# Shaping a minibinder against a haloacid dehalogenase-like hydrolase

A proline, the first of two in a row, marks a surface loop of the target, a putative haloacid dehalogenase-like hydrolase from Actinomycetes. A 70-residue minibinder lays its strands across this loop and the nearby helices. Every structure and every effect on binding described here is computed, not measured.

Target sequence: MDAVLFDMDGTLVDSERLWGIALAELAVRAGGTLSGAARLAMVGSSMSRSMRIFREDLGQPDRPEAPDVAWLTDRVGELFADGLVWRPGAMELLLAVRDAGIRTALVTSTGRRLVEVALKTLGAENFDVVVCGDEVTTPKPDPEPYRTAAALLGVPISRCVAIEDSPSGLASAVAAGAAVLAVPAELDLPPVDGVHLRSSLVGVDPAFLAGLIRR

Starting binder: MNLFGKARELTPEEYEKAMEEIKEPLEEFPIKNEKGEVLARFFKVLMKDDTVRALQIIKDGKIYLTEVRR

Predicted structure:
């Protein structure tokens, strides 16, 4: 095993809760209330799709997207700085992989600005490479984000283990040709060839991850 | 076998009934291996009862249904 490629949101940190808080506040600022159905529909969606769902739910189809994205990004950054929390076992695994001399990457659909805030919790020194959502041409579920991370590390993707919580992230990592460990957060996952499932990262260690590569 | 899944496998009849209850498709993509072989298709859908669900159709023909937890 030459590297471990970590997803961020829902894999290393409990960030979706903080997005939910910020979206609820944005709805109030827009003079409305975000419905439960709309919030559920946004889970795991891109920013663009989420903002479309948001506008439709508030009955404001002509509402400009850019000011809301800017406000939301700033507000989520504040919430990350104040209350970003590790998922169980995530910090222990990241540090164990580093201690073993294994290369690490962070591979996320989140933009660089918010990732820089999250790195204050994650420790920027714990990653050899960080690939952010605004730094790729084709985001997850496309294989580009994970292939980019392996290329920047200078390692073959077939020698990497990707760790993911979501269907789009798993699709990205599988298509890239990495070994995949899934730790579902918001959706349970059915069996998929080439994907190993765990309920959490608790008790996961570098030796377990290395075993996934051998088939 | 899915060791962690609360995903429920659907019979053909349950699948047909679930399809009738879809209000709106939200998202769809294939899960492909590095050789381009489609292993599964993922669908996120808004249901008529305002729940959000995921359907996954595996290449062997099995169909799984889950609810979005939050």
């Amino acid at each position: 095993m030459d590297a471990v490629l970590f997803d961020m949101d829902g894999t290393l940190v409990d960030s979706e809760r903080l997005w939910g808080i910020a979206l609820a506040e944005l709805a109030v600022r827009a003079g409305g209330t975000l419905s439960g159905a709309a919030r559920l529909a946004m889970v795991g969606s891109s920013m663009s799709r989420s903002m479309r769902i948001f506008r439709e739910d508030l009955g404001q189809p002509d509402r400009p997207e850019a000011p809301d994205v800017a406000w939301l990004t700033d507000r989520v950054g504040e919430l990350f700085a104040d209350g970003l929390v590790w998922r169980p076992g995530a910090m222990e695994l990241l540090l164990a992989v580093r201690d073993a001399g294994i290369r690490t990457a962070l591979v996320t659909s989140t933009g660089r600005r918010l990732v820089e805030v999250a790195l204050k919790t994650l420790g920027a020194e714990n990653f050899d490479v960080v690939v952010c959502g605004d730094e790729v041409t084709t985001p997850k579920p496309d294989p580009e984000p994970y292939r980019t991370a392996a290329a920047l590390l200078g390692v073959p993707i077939s020698r990497c283990v990707a760790i993911e919580d979501s269907p789009s992230g798993l699709a990205s990592a599988v298509a890239a040709g990495a070994a995949v460990l899934a730790v579902p957060a918001e959706l349970d996952l059915p069996p998929v060839d080439g994907v190993h499932l765990r309920s959490s990262l608790v008790g996961v260690d570098p030796a377990f991850l290395a075993g996934l590569i051998r088939r | 076998m899915n060791l962690f899944g609360k995903a429920r496998e659907l019979t053909p009849e349950e699948y047909e009934k679930a399809m009738e209850e879809i209000k709106e498709p939200l998202e769809e993509f294939p899960i492909k291996n590095e050789k381009g072989e489609v292993l599964a298709r993922f669908f996120k859908v808004l249901m008529k009862d305002d729940t959000v669900r995921a359907l996954q159709i595996i290449k062997d023909g099995k169909i799984y249904l889950t609810e979005v937890r939050r």

Each round edits the best design so far and is compared with it.

## The binder's loops and central strands

What does K6R + N33Q do to the starting design? It is predicted to destabilize the complex severely. In the binder's loops, Lys6 had a backbone hydrogen bond to target Asp188, and Asn33 grazed target Val174 and Ala175. Both edits are chemically mild, but the variant cannot be placed reliably, so contacts offer no explanation.

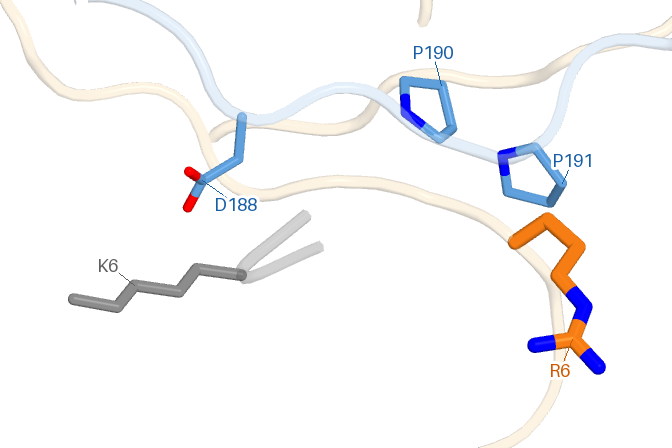
K6R laid onto the earlier pose near target Asp188 and Pro190, with the old side chain gray, the new one orange and target residues blue. Dashes in these pictures mark polar contacts in a single prediction; the text follows the consensus of the predictions, so the two can differ.

How does K44R + A54T fare? Predicted affinity decreases. On binder strand 3, Arg44 keeps lysine's hydrogen bonds to target Ala41, Val43 and Ser45 but stops packing against Ala41. On strand 4, Thr54 loses alanine's contact with target Leu187. Poorer packing at either position could be responsible.

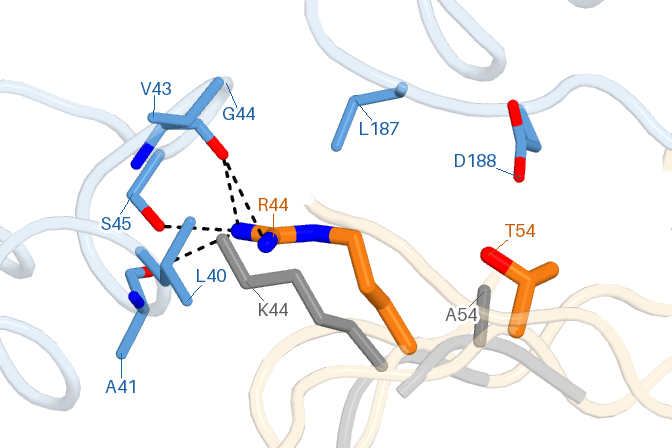
K44R + A54T with target Ala41, Val43, Ser45 and Leu187.

What follows from N33Y + E34F? The variant ranks far lower, and its placement is uncertain. Binder Asn33 and Glu34 lay beside target Val174, Ala175 and Gly177, where a helix ends. Aromatic rings may fit this polar binder loop poorly.

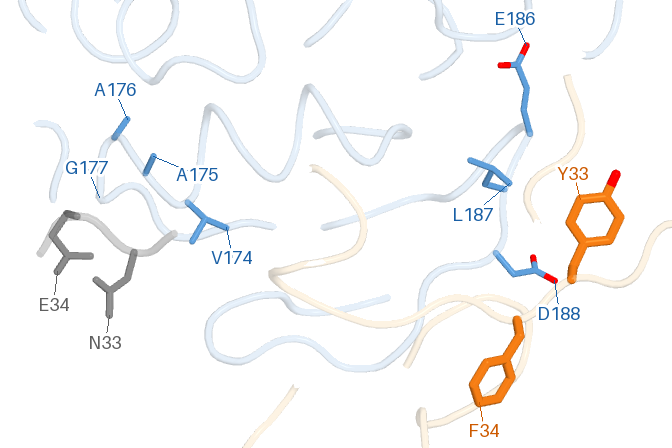
N33Y + E34F laid onto the earlier pose, with target Val174, Ala175 and Gly177.

Where does L39V + R69N rank? It ranks lower. The shorter Val39 on binder strand 3 hardly reaches target Val192, against which leucine rested. Binder Asn69 meets target Leu40 but gives up arginine's packing and backbone hydrogen bond with target Glu186. Either loss may matter.

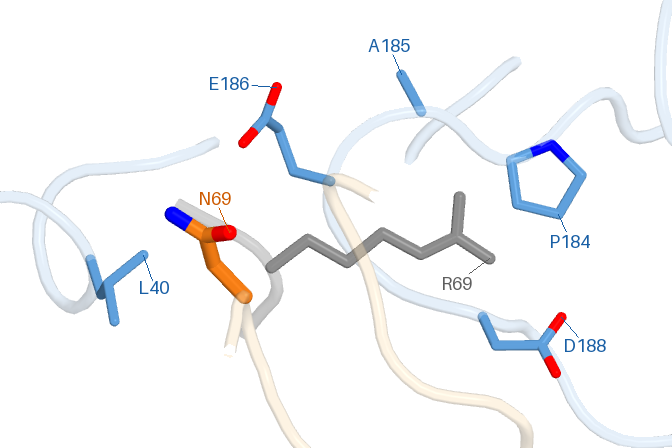
R69N with target Leu40 and Glu186.

## The binder's first strands and chain ends

What happens with N2V + A7L? Predicted affinity increases greatly, and both edits are carried forward. On binder strand 1, Ala7 only brushed target Asp188 and Pro190, whereas Leu7 packs against both and against Leu189. Binder position 2 has no steady contact before or after. The longer nonpolar side chain filling space along the target loop is the likelier cause, although the edits are not tested separately.

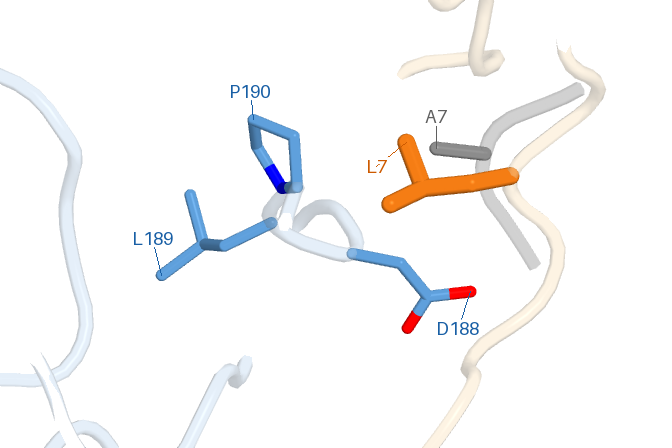
A7L with target Asp188, Leu189 and Pro190.

How does L26F + V68P compare? It is expected to be a weaker binder. Phe26 on binder strand 2 keeps the backbone hydrogen bond to target Arg49 and adds contact with target Ala41, while binder position 68 stays off the interface. Elsewhere contacts are both gained and lost, with binder Phe29 leaving target Ala171 and binder Phe42 leaving target Leu187. The binder may sit less favorably overall.

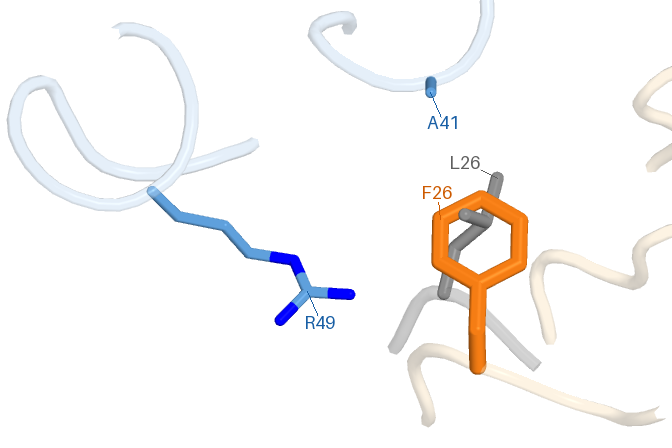
L26F with target Ala41 and Arg49.

What is the effect of E27R + A40R? The pair is predicted to destabilize the complex strongly. Binder Glu27 lay at the fringe of target Gly44, Ser45 and Arg49, and binder Ala40 just reached target Val192. Arginine might repel Arg49 from the first position or crowd the second, but there is no dependable pose to check this against.

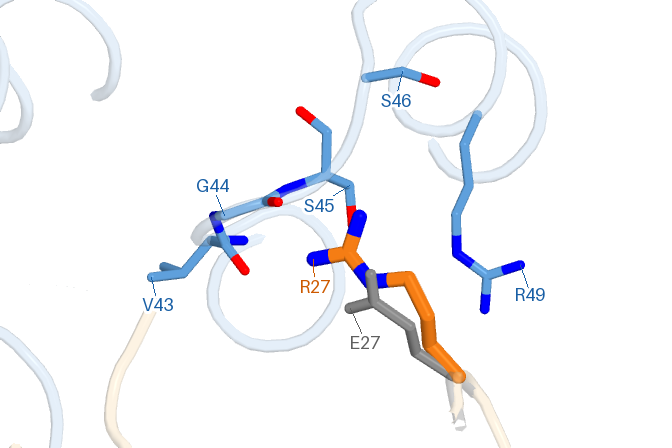
E27R laid onto the earlier pose, with target Gly44, Ser45 and Arg49.

And L3F + L26I? Predicted affinity is essentially unchanged, and the edits are not kept. Binder Phe3 reaches target Glu186, where leucine had no lasting contact. Binder Ile26 adds packing against target Ala41 and retains the backbone bond to target Arg49. Extra contact does not necessarily improve a design.

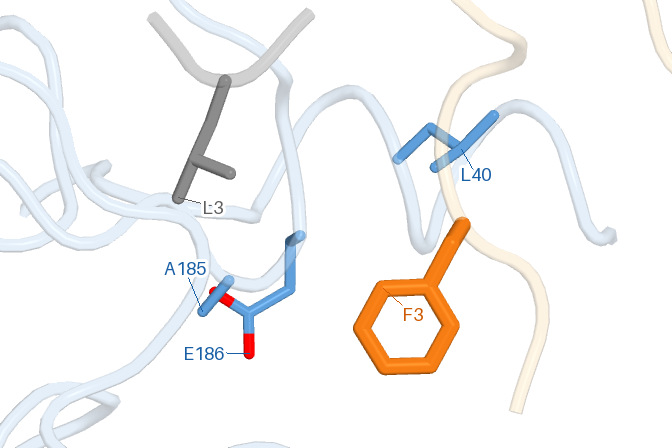
L3F with target Leu40, Ala185 and Glu186, the old binder laid onto the new pose.

Where does G5R + F29M land? It ranks far lower. On binder strand 2, Met29 touches the same target residues as phenylalanine: Pro141, Pro167, Ser168 and Ala171. Binder Arg5 merely skims target Asp188, so the contacts do not explain the drop. A flat ring may suit the prolines better than a flexible chain, or the binder loop may need glycine's backbone freedom.

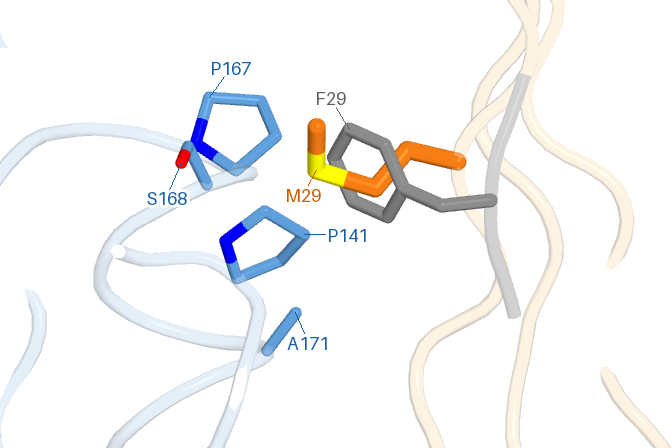
F29M with target Pro141, Pro167, Ser168 and Ala171.

What comes of L7V + R69K? Predicted affinity decreases. Binder Val7 still meets target Asp188 and Pro190 but no longer Leu189, and binder Ile58 also leaves Pro190. Binder Lys69 adds only a glancing touch on target Leu40. Together with the A7L round, this suggests that leucine's reach matters at position 7.

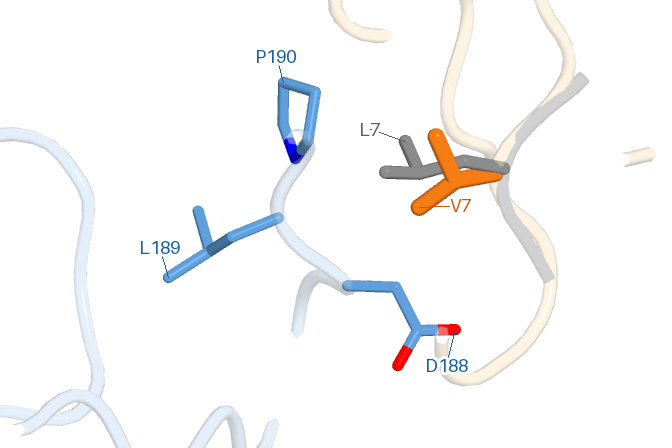
L7V with target Asp188, Leu189 and Pro190.

## Around the target's prolines and flanking helices

How does the design respond to K6L + N33Y? It is expected to be a much weaker binder, with no reliable pose. Binder Lys6 lightly touched target Asp188, as binder Asn33 did target Val174 and Ala175. Every replacement of Asn33 so far accompanies a steep fall, so it may support the loop's shape, though it is never edited alone.

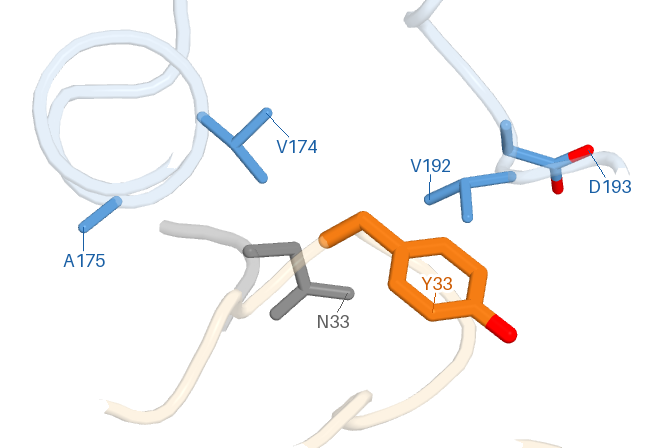
N33Y with target Val174, Ala175, Val192 and Asp193.

What does F42V + R69H bring? Predicted affinity decreases sharply. Phe42 on binder strand 3 lay against target Pro167 and Leu187; valine keeps Pro167 but trades Leu187 for Pro190. Binder His69 gains a backbone hydrogen bond with target Glu186, yet binder Leu7 loses target Leu189 and Pro190, and binder Phe29 loses target Pro141. Removing the ring plausibly unsettles the surrounding packing.

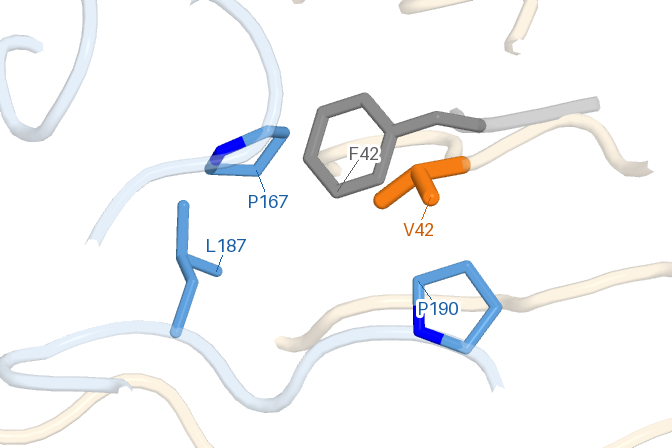
F42V with target Pro167, Leu187 and Pro190.

How does Q56W + I63V turn out? It is predicted to stabilize the complex, and both edits are carried forward. On binder strand 4, Gln56 touched only target Pro190, while Trp56 spans Pro167, Leu189 and Pro190. A broad aromatic face suits proline rings and leucine. Position 63 on binder strand 5 makes no steady contact either way, so tryptophan is the probable, though unisolated, contributor.

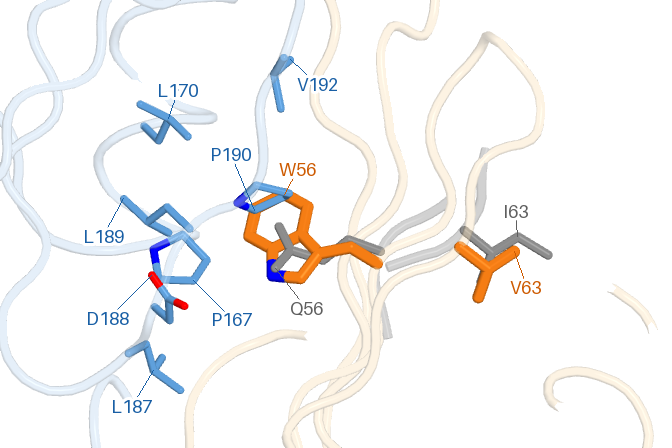
Q56W + I63V with target Pro167, Leu189 and Pro190.

What about F42R + V52K? The variant ranks far lower. Binder Arg42 still touches target Pro167, but Lys52 on binder strand 4 loses valine's packing against target Ala37, Leu40 and Ala41. The backbone bond from binder Leu26 to target Arg49 also disappears. Both edits put charge where nonpolar surfaces met, which is probably costly.

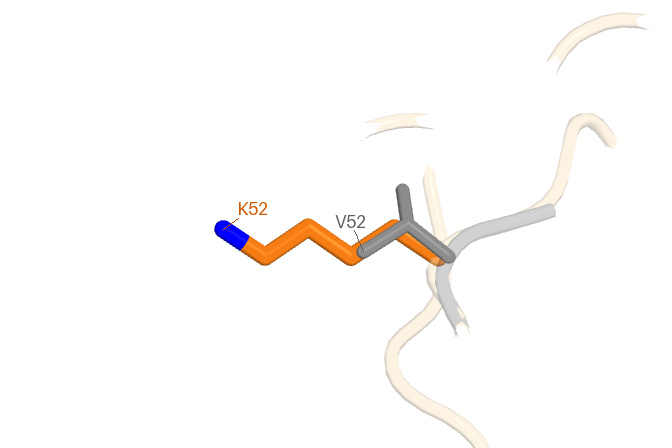
V52K, with the old binder laid onto the new pose and no target residue close enough to draw.

Where does L26E + A40L stand? It is expected to be a far weaker binder. Binder Glu26 keeps the backbone bond to target Arg49, and binder Leu40 rests on target Val192 as alanine did, so these contacts leave the result unexplained. Among other shifts, binder Phe4 loses target Leu40 and Val43, hinting that the added charge or bulk changes how the binder sits.

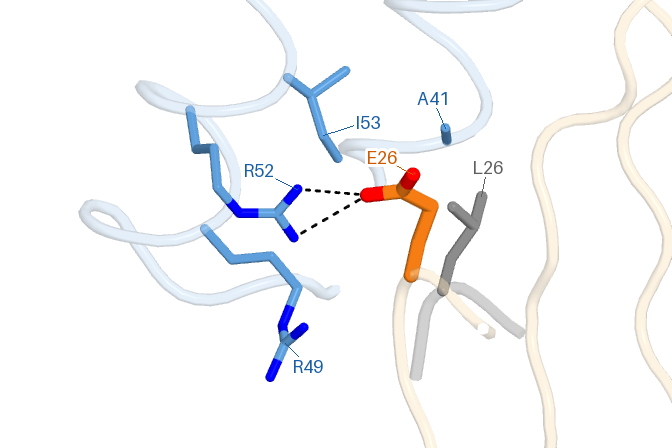
L26E with target Ala41, Arg49, Arg52 and Ile53.

## The whole interface

The best design overall carries N2V + A7L + Q56W + I63V. It ranks far higher than the start, and its interface is predicted with confidence.

Final binder: MVLFGKLRELTPEEYEKAMEEIKEPLEEFPIKNEKGEVLARFFKVLMKDDTVRALWIIKDGKVYLTEVRR

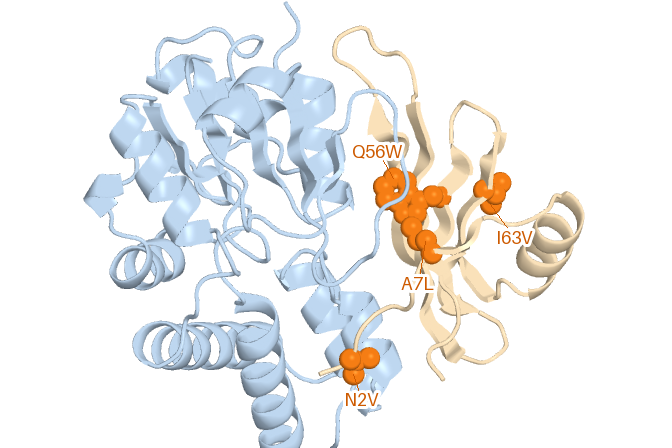
The final complex, with the target pale blue, the binder pale orange and side chains that differ from the start as orange spheres.

The predictions favor generous nonpolar cover over the target's prolines. Binder position 7 suits a side chain with leucine's reach to target Leu189, and position 56 a broad aromatic bridging target Pro167 and Pro190. Binder Ile58 and Tyr64 also cover Pro190. Aromatic rings appear preferable at binder positions 29 and 42, beside target Pro167.

Around the target helix bearing Leu40 and Ala41, the favored design places nonpolar binder residues Val2, Phe4 and Val52. Hydrogen bonds complete the interface: binder Lys44 reaches the backbone of target Ala41 and Val43, while the backbones of binder Leu7, Leu26 and Lys32 engage target Asp188, Arg49 and Ala175, respectively.

Because edits come in pairs, the cautions are tentative. The predictions disfavor charge at binder positions 42 and 52, a shorter side chain at 7, bulk at 40, and replacing Lys6 or Asn33, however little those loop residues touch the target.